# Fitting a nanobody to the helical face of TusE

How can a binder cover an aromatic patch that is surrounded by charges? The site considered here, on the sulfurtransferase TusE from *Desulfosarcina ovata*, is mostly helical and sets phenylalanine and tyrosine rings among arginines and glutamates. A nanobody's loops must bury the nonpolar surface while paying for any water they strip from the charged groups.

Target sequence: MVLSINSSGPKRIVKRIDGRDIVFDRDGYLLDPLMWSEAVALFLAREAGLETLSEAHWRVLRFVRSYYLEEGKEPINHRIKLGTGMSIQEIQALFPDGMARGVKRLAGLPKPKGCGG

Starting nanobody: QVQLQESGGGLVMTGGSLRLSCAVSGRRSFLVTMAWFRQAPGKEREFVSGMNLIEDTTYSADSVKDRFTISRDKTKNTVYLQMNSLKPEDTAVYYCAASESDIPPGRFKPEDADYWGQGTQVTVSS

The predicted pose of the binder on its target:
Amino acid sequence: MVLSINSSGPKRIVKRIDGRDIVFDRDGYLLDPLMWSEAVALFLAREAGLETLSEAHWRVLRFVRSYYLEEGKEPINHRIKLGTGMSIQEIQALFPDGMARGVKRLAGLPKPKGCGG
Amino acid sequence: QVQLQESGGGLVMTGGSLRLSCAVSGRRSFLVTMAWFRQAPGKEREFVSGMNLIEDTTYSADSVKDRFTISRDKTKNTVYLQMNSLKPEDTAVYYCAASESDIPPGRFKPEDADYWGQGTQVTVSS
């Protein structure tokens, strides 16, 4: 369900999640990182083929999200290892789209610097 | 550098209550786990209660689990230990500890702490 009226502007995807209109860019990144919620994470996970998120998935997403909110930047892999108690290989097994699209995007982090949007 | 400062210790009668505070300052590190330990005279430092700051999950040692509660105030960067129904055997110096790693609260040992406070004395009299 994409609401795209007057589609000459920037391409956006709007989804109603938990009673709110949530806006994503065309690559599936949350446009306003502060609009993230666990419901948004579940929506993105399902689009990536993860029908549910286990406790291990949530441990990773919550650490990455909390780090971003407090530090203003994404955690490097070493910090994720320390903060979750999991190896990168264990995390990659949980998230088939990898660390960027599978973890950081689902945690509502902005698109990496240097991208065209 | 992260600094931990305990307060709230003192003398209290058996059956009384105290609330200890651990104020966290210095924003050089991202902390994941915090815990309270205590050390009675002639004893080794022992785990009392711990908390994962990301998940807000808590665990207390069996000897205190029905009387002590760990909590935090995110706006003040402070962790608390509410101690109720105090007994003489709770007499000890209480220490706040913190780690940048996720350490399951029930497995938090003194060597796992990255930072320690100076300690606050709690004395429970009859």

All structures and outcomes here come from computation, and no affinity has been measured. Residues are numbered sequentially along each chain, without an antibody numbering scheme. Every edit is in the nanobody, and each mutant is built from and compared with the incumbent, the best design so far.

## I54→P

I54, in CDR2, packs against target R62, F63 and S66. With proline in its place, predicted affinity decreases. The mutant has no reliable pose, so its contacts cannot be read. Proline shortens the side chain and restricts the backbone, either of which may unsettle this version of the interface.

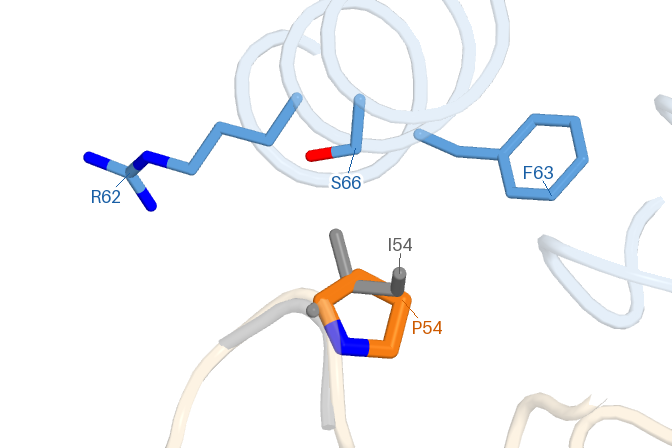
I54→P overlaid on the earlier pose near target R62, F63 and S66, with the old side chain gray, the new one orange and target residues blue. The close-ups each come from a single predicted structure, whose polar contacts are dashed; only those that persist from model to model count as bonds in the text.

## R27→Q

R27, in CDR1, only grazes target E71. Glutamine lowers predicted affinity and leaves the binding mode uncertain. So faint a contact explains little, although the arginine may offer a longer-range attraction to nearby target glutamates. The starting design remains the incumbent.

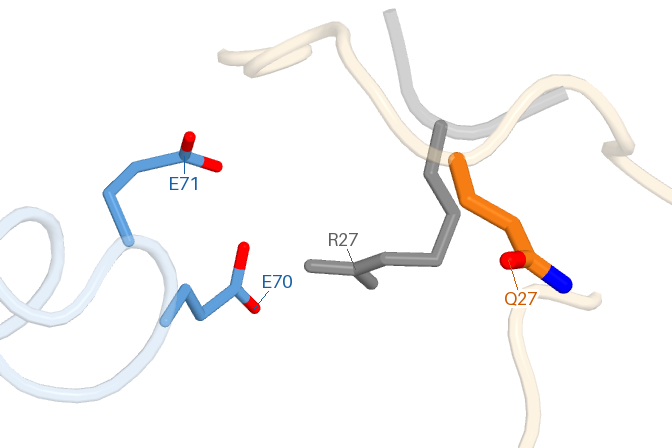
R27→Q overlaid on the earlier pose beside target E70 and E71.

## D102→N

In CDR3, D102 forms a salt bridge with target R59, packs against T84 and shares a backbone-to-backbone hydrogen bond with L82. Asparagine brings a large increase in predicted affinity, and this mutant becomes the incumbent.

The salt bridge disappears, the L82 and T84 contacts persist, and N102 adds a hydrogen bond to the backbone of target G83. A carboxylate is costly to desolvate, and the ion pair may not have repaid that cost.

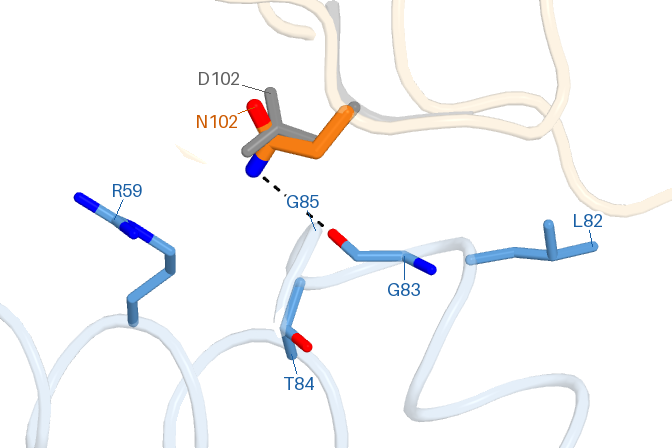
D102→N with target R59, L82, G83, T84 and G85.

## F30→W

F30, in CDR1, lies against target F63, S66, Y67, E70 and E71, with a backbone hydrogen bond to R79. Predicted affinity decreases sharply with tryptophan, and no dependable pose emerges. The larger indole may not fit a space that suits a phenyl ring.

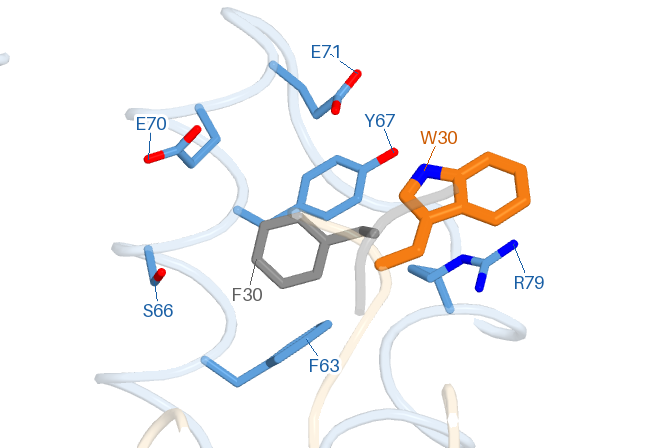
F30→W among target F63, S66, Y67, E70, E71 and R79.

## N102→R

N102 hydrogen-bonds to the backbones of target L82 and G83 and rests on T84. Predicted affinity increases with arginine, which is carried forward.

R102 gives up the G83 bond, keeps the L82 and T84 contacts, and packs against target R59 despite their like charges. The added packing plausibly outweighs the repulsion. Evidently neither the earlier salt bridge nor the G83 bond is essential in these models.

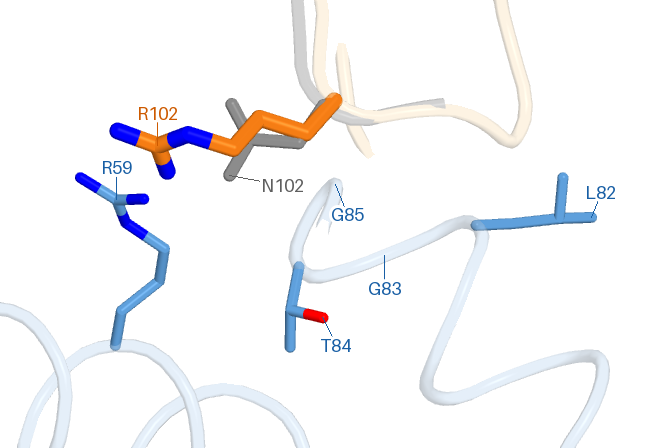
N102→R with target R59, L82, G83, T84 and G85.

## F30→I and E100→Y

F30 covers the target patch of F63, S66, Y67, E70 and E71, while E100, in CDR3, forms a salt bridge with target R79. Substituting isoleucine and tyrosine causes a large decrease in predicted affinity, with no trustworthy pose. A flat ring and a negative charge are removed together, so their effects cannot be separated.

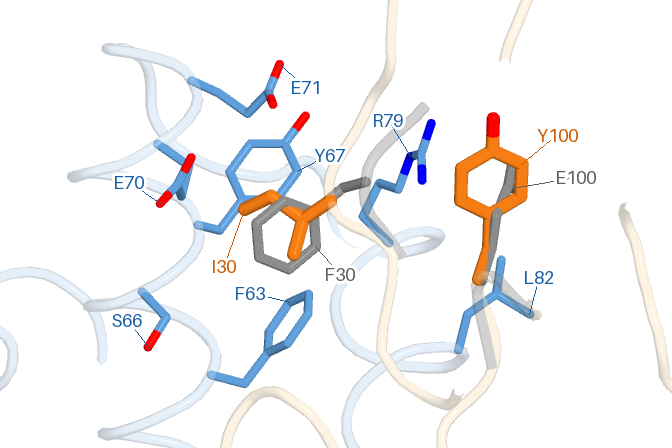
F30→I and E100→Y overlaid on the earlier pose near target F63, Y67, E70 and R79.

## S101→P

S101, in CDR3, makes only marginal contact with target L82. Proline reduces predicted affinity greatly, and the nanobody cannot be placed with confidence. Position 101 lies between two residues that engage the target, so altering its backbone could displace both.

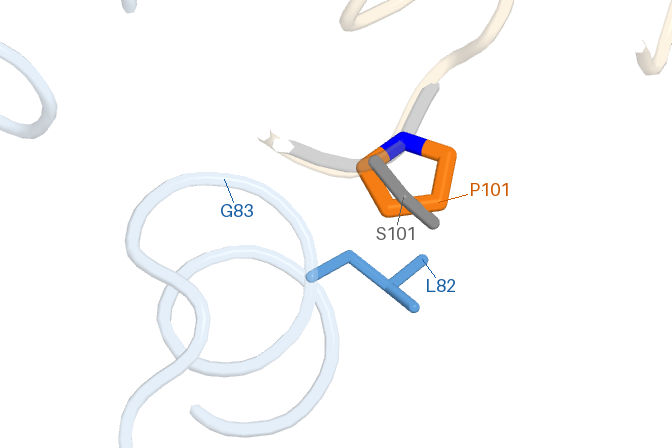
S101→P overlaid on the earlier pose beside target L82 and G83.

## S29→W

S29, in CDR1, just brushes target R79. The tryptophan mutant shows a steep decrease in predicted affinity and no settled pose. Light contact need not mean spare room: an indole might crowd the target or disturb neighboring F30 in the nanobody.

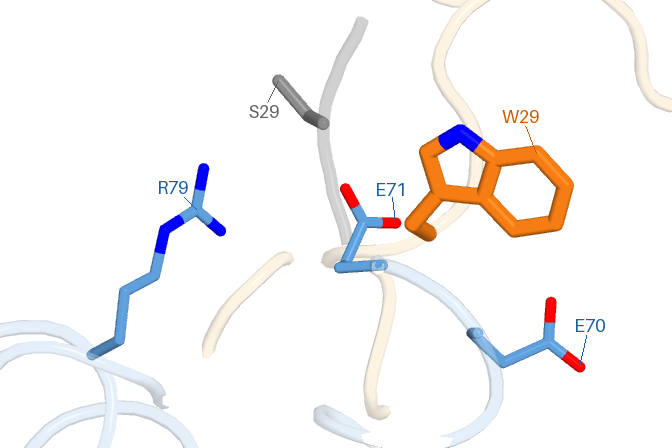
S29→W overlaid on the earlier pose near target E70, E71 and R79.

## V32→T

V32, also in CDR1, packs against target G83. Threonine has nearly the same shape, yet predicted affinity decreases markedly and the pose becomes unreliable. Exchanging a methyl for a hydroxyl may put a polar group where it finds no hydrogen-bond partner.

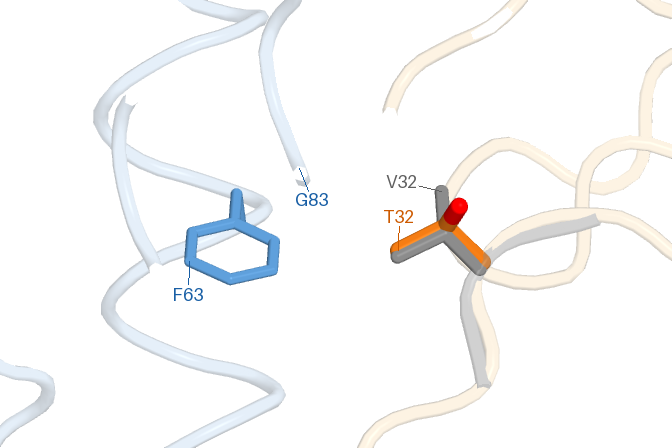
V32→T overlaid on the earlier pose beside target F63 and G83.

## S101→V

The incumbent still has S101, lightly touching target L82. A large drop in predicted affinity follows the change to valine, again without a credible pose. The contacts do not explain it, but valine and proline both remove a hydroxyl and limit backbone freedom, suggesting that serine helps shape the loop.

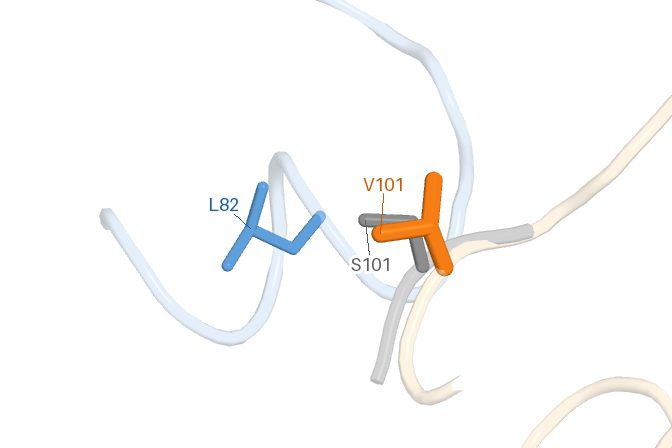
S101→V beside target L82.

## E100→Q

E100 pairs with target R79 through a salt bridge. When glutamine replaces it, predicted affinity decreases greatly and no convincing pose remains. Because glutamine preserves the length while removing the charge, this single edit suggests that the ion pair matters.

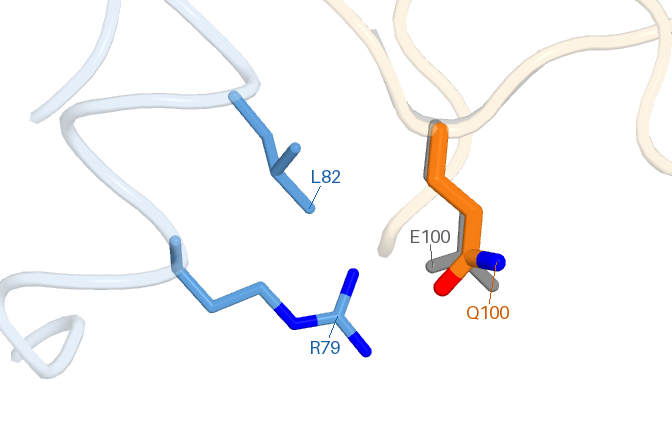
E100→Q overlaid on the earlier pose near target R79 and L82.

## E100→R and S101→N

E100 supplies the salt bridge to target R79, and S101 skims target L82. With arginine and asparagine at these positions, predicted affinity falls far below the incumbent's, and the binding mode is unresolved. Reversing the charge facing R79 is a likely liability, though the asparagine may contribute too.

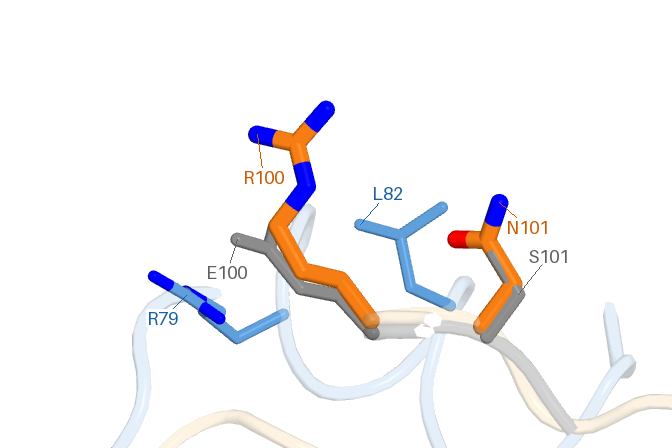
E100→R and S101→N overlaid on the earlier pose near target R79 and L82.

## I54→P and R102→H

I54 contacts target R62, F63 and S66. R102 packs against target R59 and T84, close to the former's positive charge, and retains the backbone bond to L82. Together, proline and histidine increase predicted affinity, and both pass into the new incumbent.

P54 keeps the contacts with target F63 and S66 but loses R62. H102 preserves the arginine's packing and backbone bond and adds target G85. Elsewhere, nanobody V32 gains contact with target F63, and nanobody E55 packs against target R59 and R62.

A largely neutral histidine may keep the packing while relieving repulsion, but neither edit is tested alone on this background. Proline by itself lowered the starting design's predicted affinity, so either its effect depends on context or histidine compensates for it.

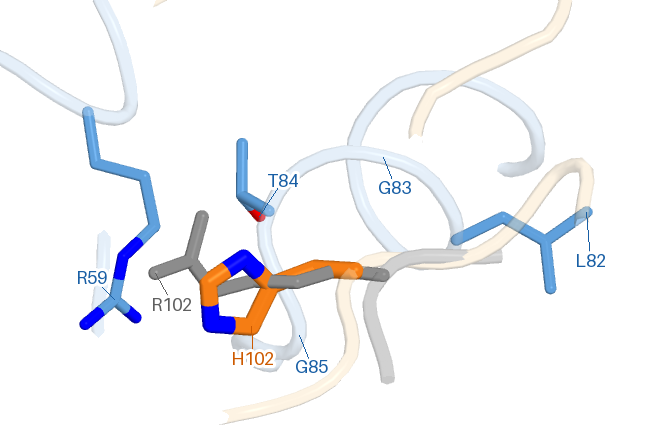
R102→H with target R59, L82, G83, T84 and G85.

## F30→V and E100→R

F30 rests on target F63, S66, Y67 and E70, and E100 remains paired with target R79. Valine and arginine produce a large decrease in predicted affinity.

V30 touches the same four residues and adds a backbone hydrogen bond to target E71, while R100 has a backbone hydrogen bond to R79 instead of the salt bridge. Nanobody E55 gains a salt bridge with target R59 but loses packing against R62, and P54 leaves target F63 and S66. The new polar contacts apparently cannot offset the losses, though neither edit can be singled out.

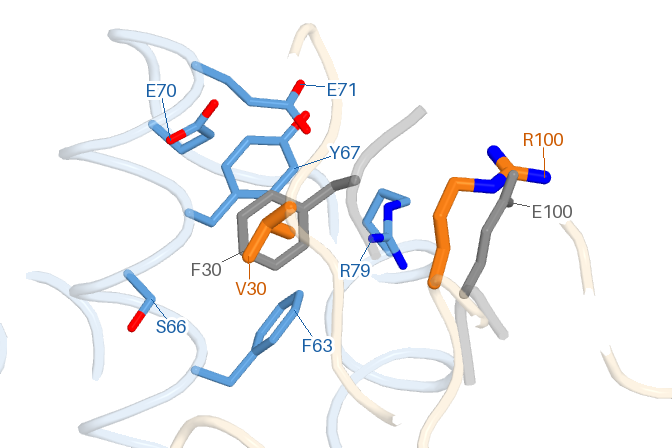
F30→V and E100→R among target F63, S66, Y67, E70, E71 and R79.

## H102→P

H102 packs against target R59, T84 and G85, and its backbone bonds to that of L82. Predicted affinity decreases steeply with proline, and no reliable pose is found. Every other residue tried here keeps the L82 bond. Proline has no amide hydrogen and constrains the loop, so it may break that link.

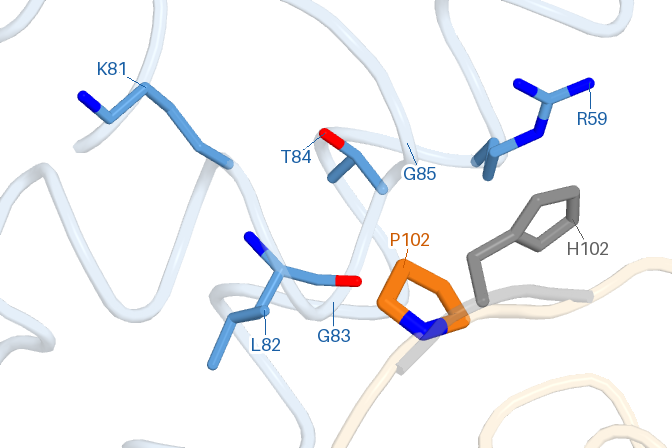
H102→P overlaid on the earlier pose near target R59, L82, T84 and G85.

## F30→T and E100→Q

F30 covers target F63, S66, Y67 and E70, and E100 bridges to target R79. The threonine and glutamine mutant has much lower predicted affinity and an uncertain pose. E100→Q alone caused a large decrease in an earlier incumbent, so this result says little about threonine itself.

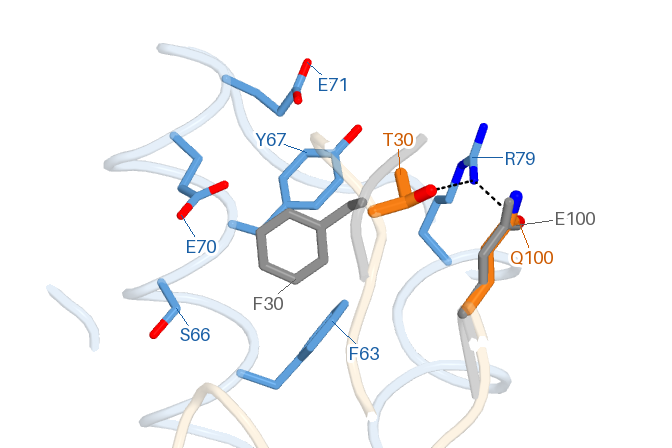
F30→T and E100→Q among target F63, S66, Y67, E70, E71 and R79.

## The resulting design

The best design overall carries I54→P and D102→H, the latter reached by way of asparagine and arginine. Its interface is modelled with confidence, and its predicted affinity is far above that of the starting nanobody.

Final sequence: QVQLQESGGGLVMTGGSLRLSCAVSGRRSFLVTMAWFRQAPGKEREFVSGMNLPEDTTYSADSVKDRFTISRDKTKNTVYLQMNSLKPEDTAVYYCAASESHIPPGRFKPEDADYWGQGTQVTVSS

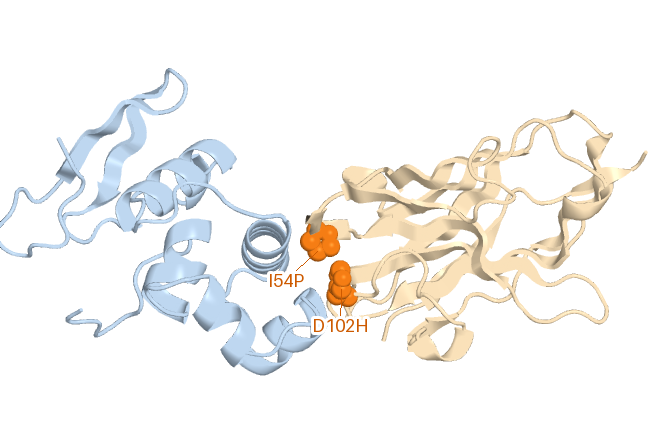
The final complex, with TusE pale blue, the nanobody pale orange and side chains that differ from the start as orange spheres.

## What TusE asks of a binder

The predictions favor nonpolar cover around target F63. Nanobody F30 lies across F63, S66, Y67 and E70, V32 contacts F63 and G83, and P54 meets F63 and S66. Tryptophan at 30 and threonine at 32 are disfavored. Smaller residues at 30 appear only alongside edits at 100, so the case against them is weaker. Proline at 54 is supported only in combination with H102.

Charge is favored selectively. Nanobody E100 pairs with target R79, and every mutant lacking it has much lower predicted affinity. Nanobody E55 pairs with target R62, although it is never varied. At position 102, the models prefer a residue that packs against target R59 and T84 and keeps the backbone bond to L82, as histidine does, over an aspartate salt bridge.

Finally, the predictions argue against proline at 101 or 102, valine at 101, tryptophan at 29 and glutamine at 27. R27, S29 and S101 scarcely touch TusE, yet the models favor leaving all three in place.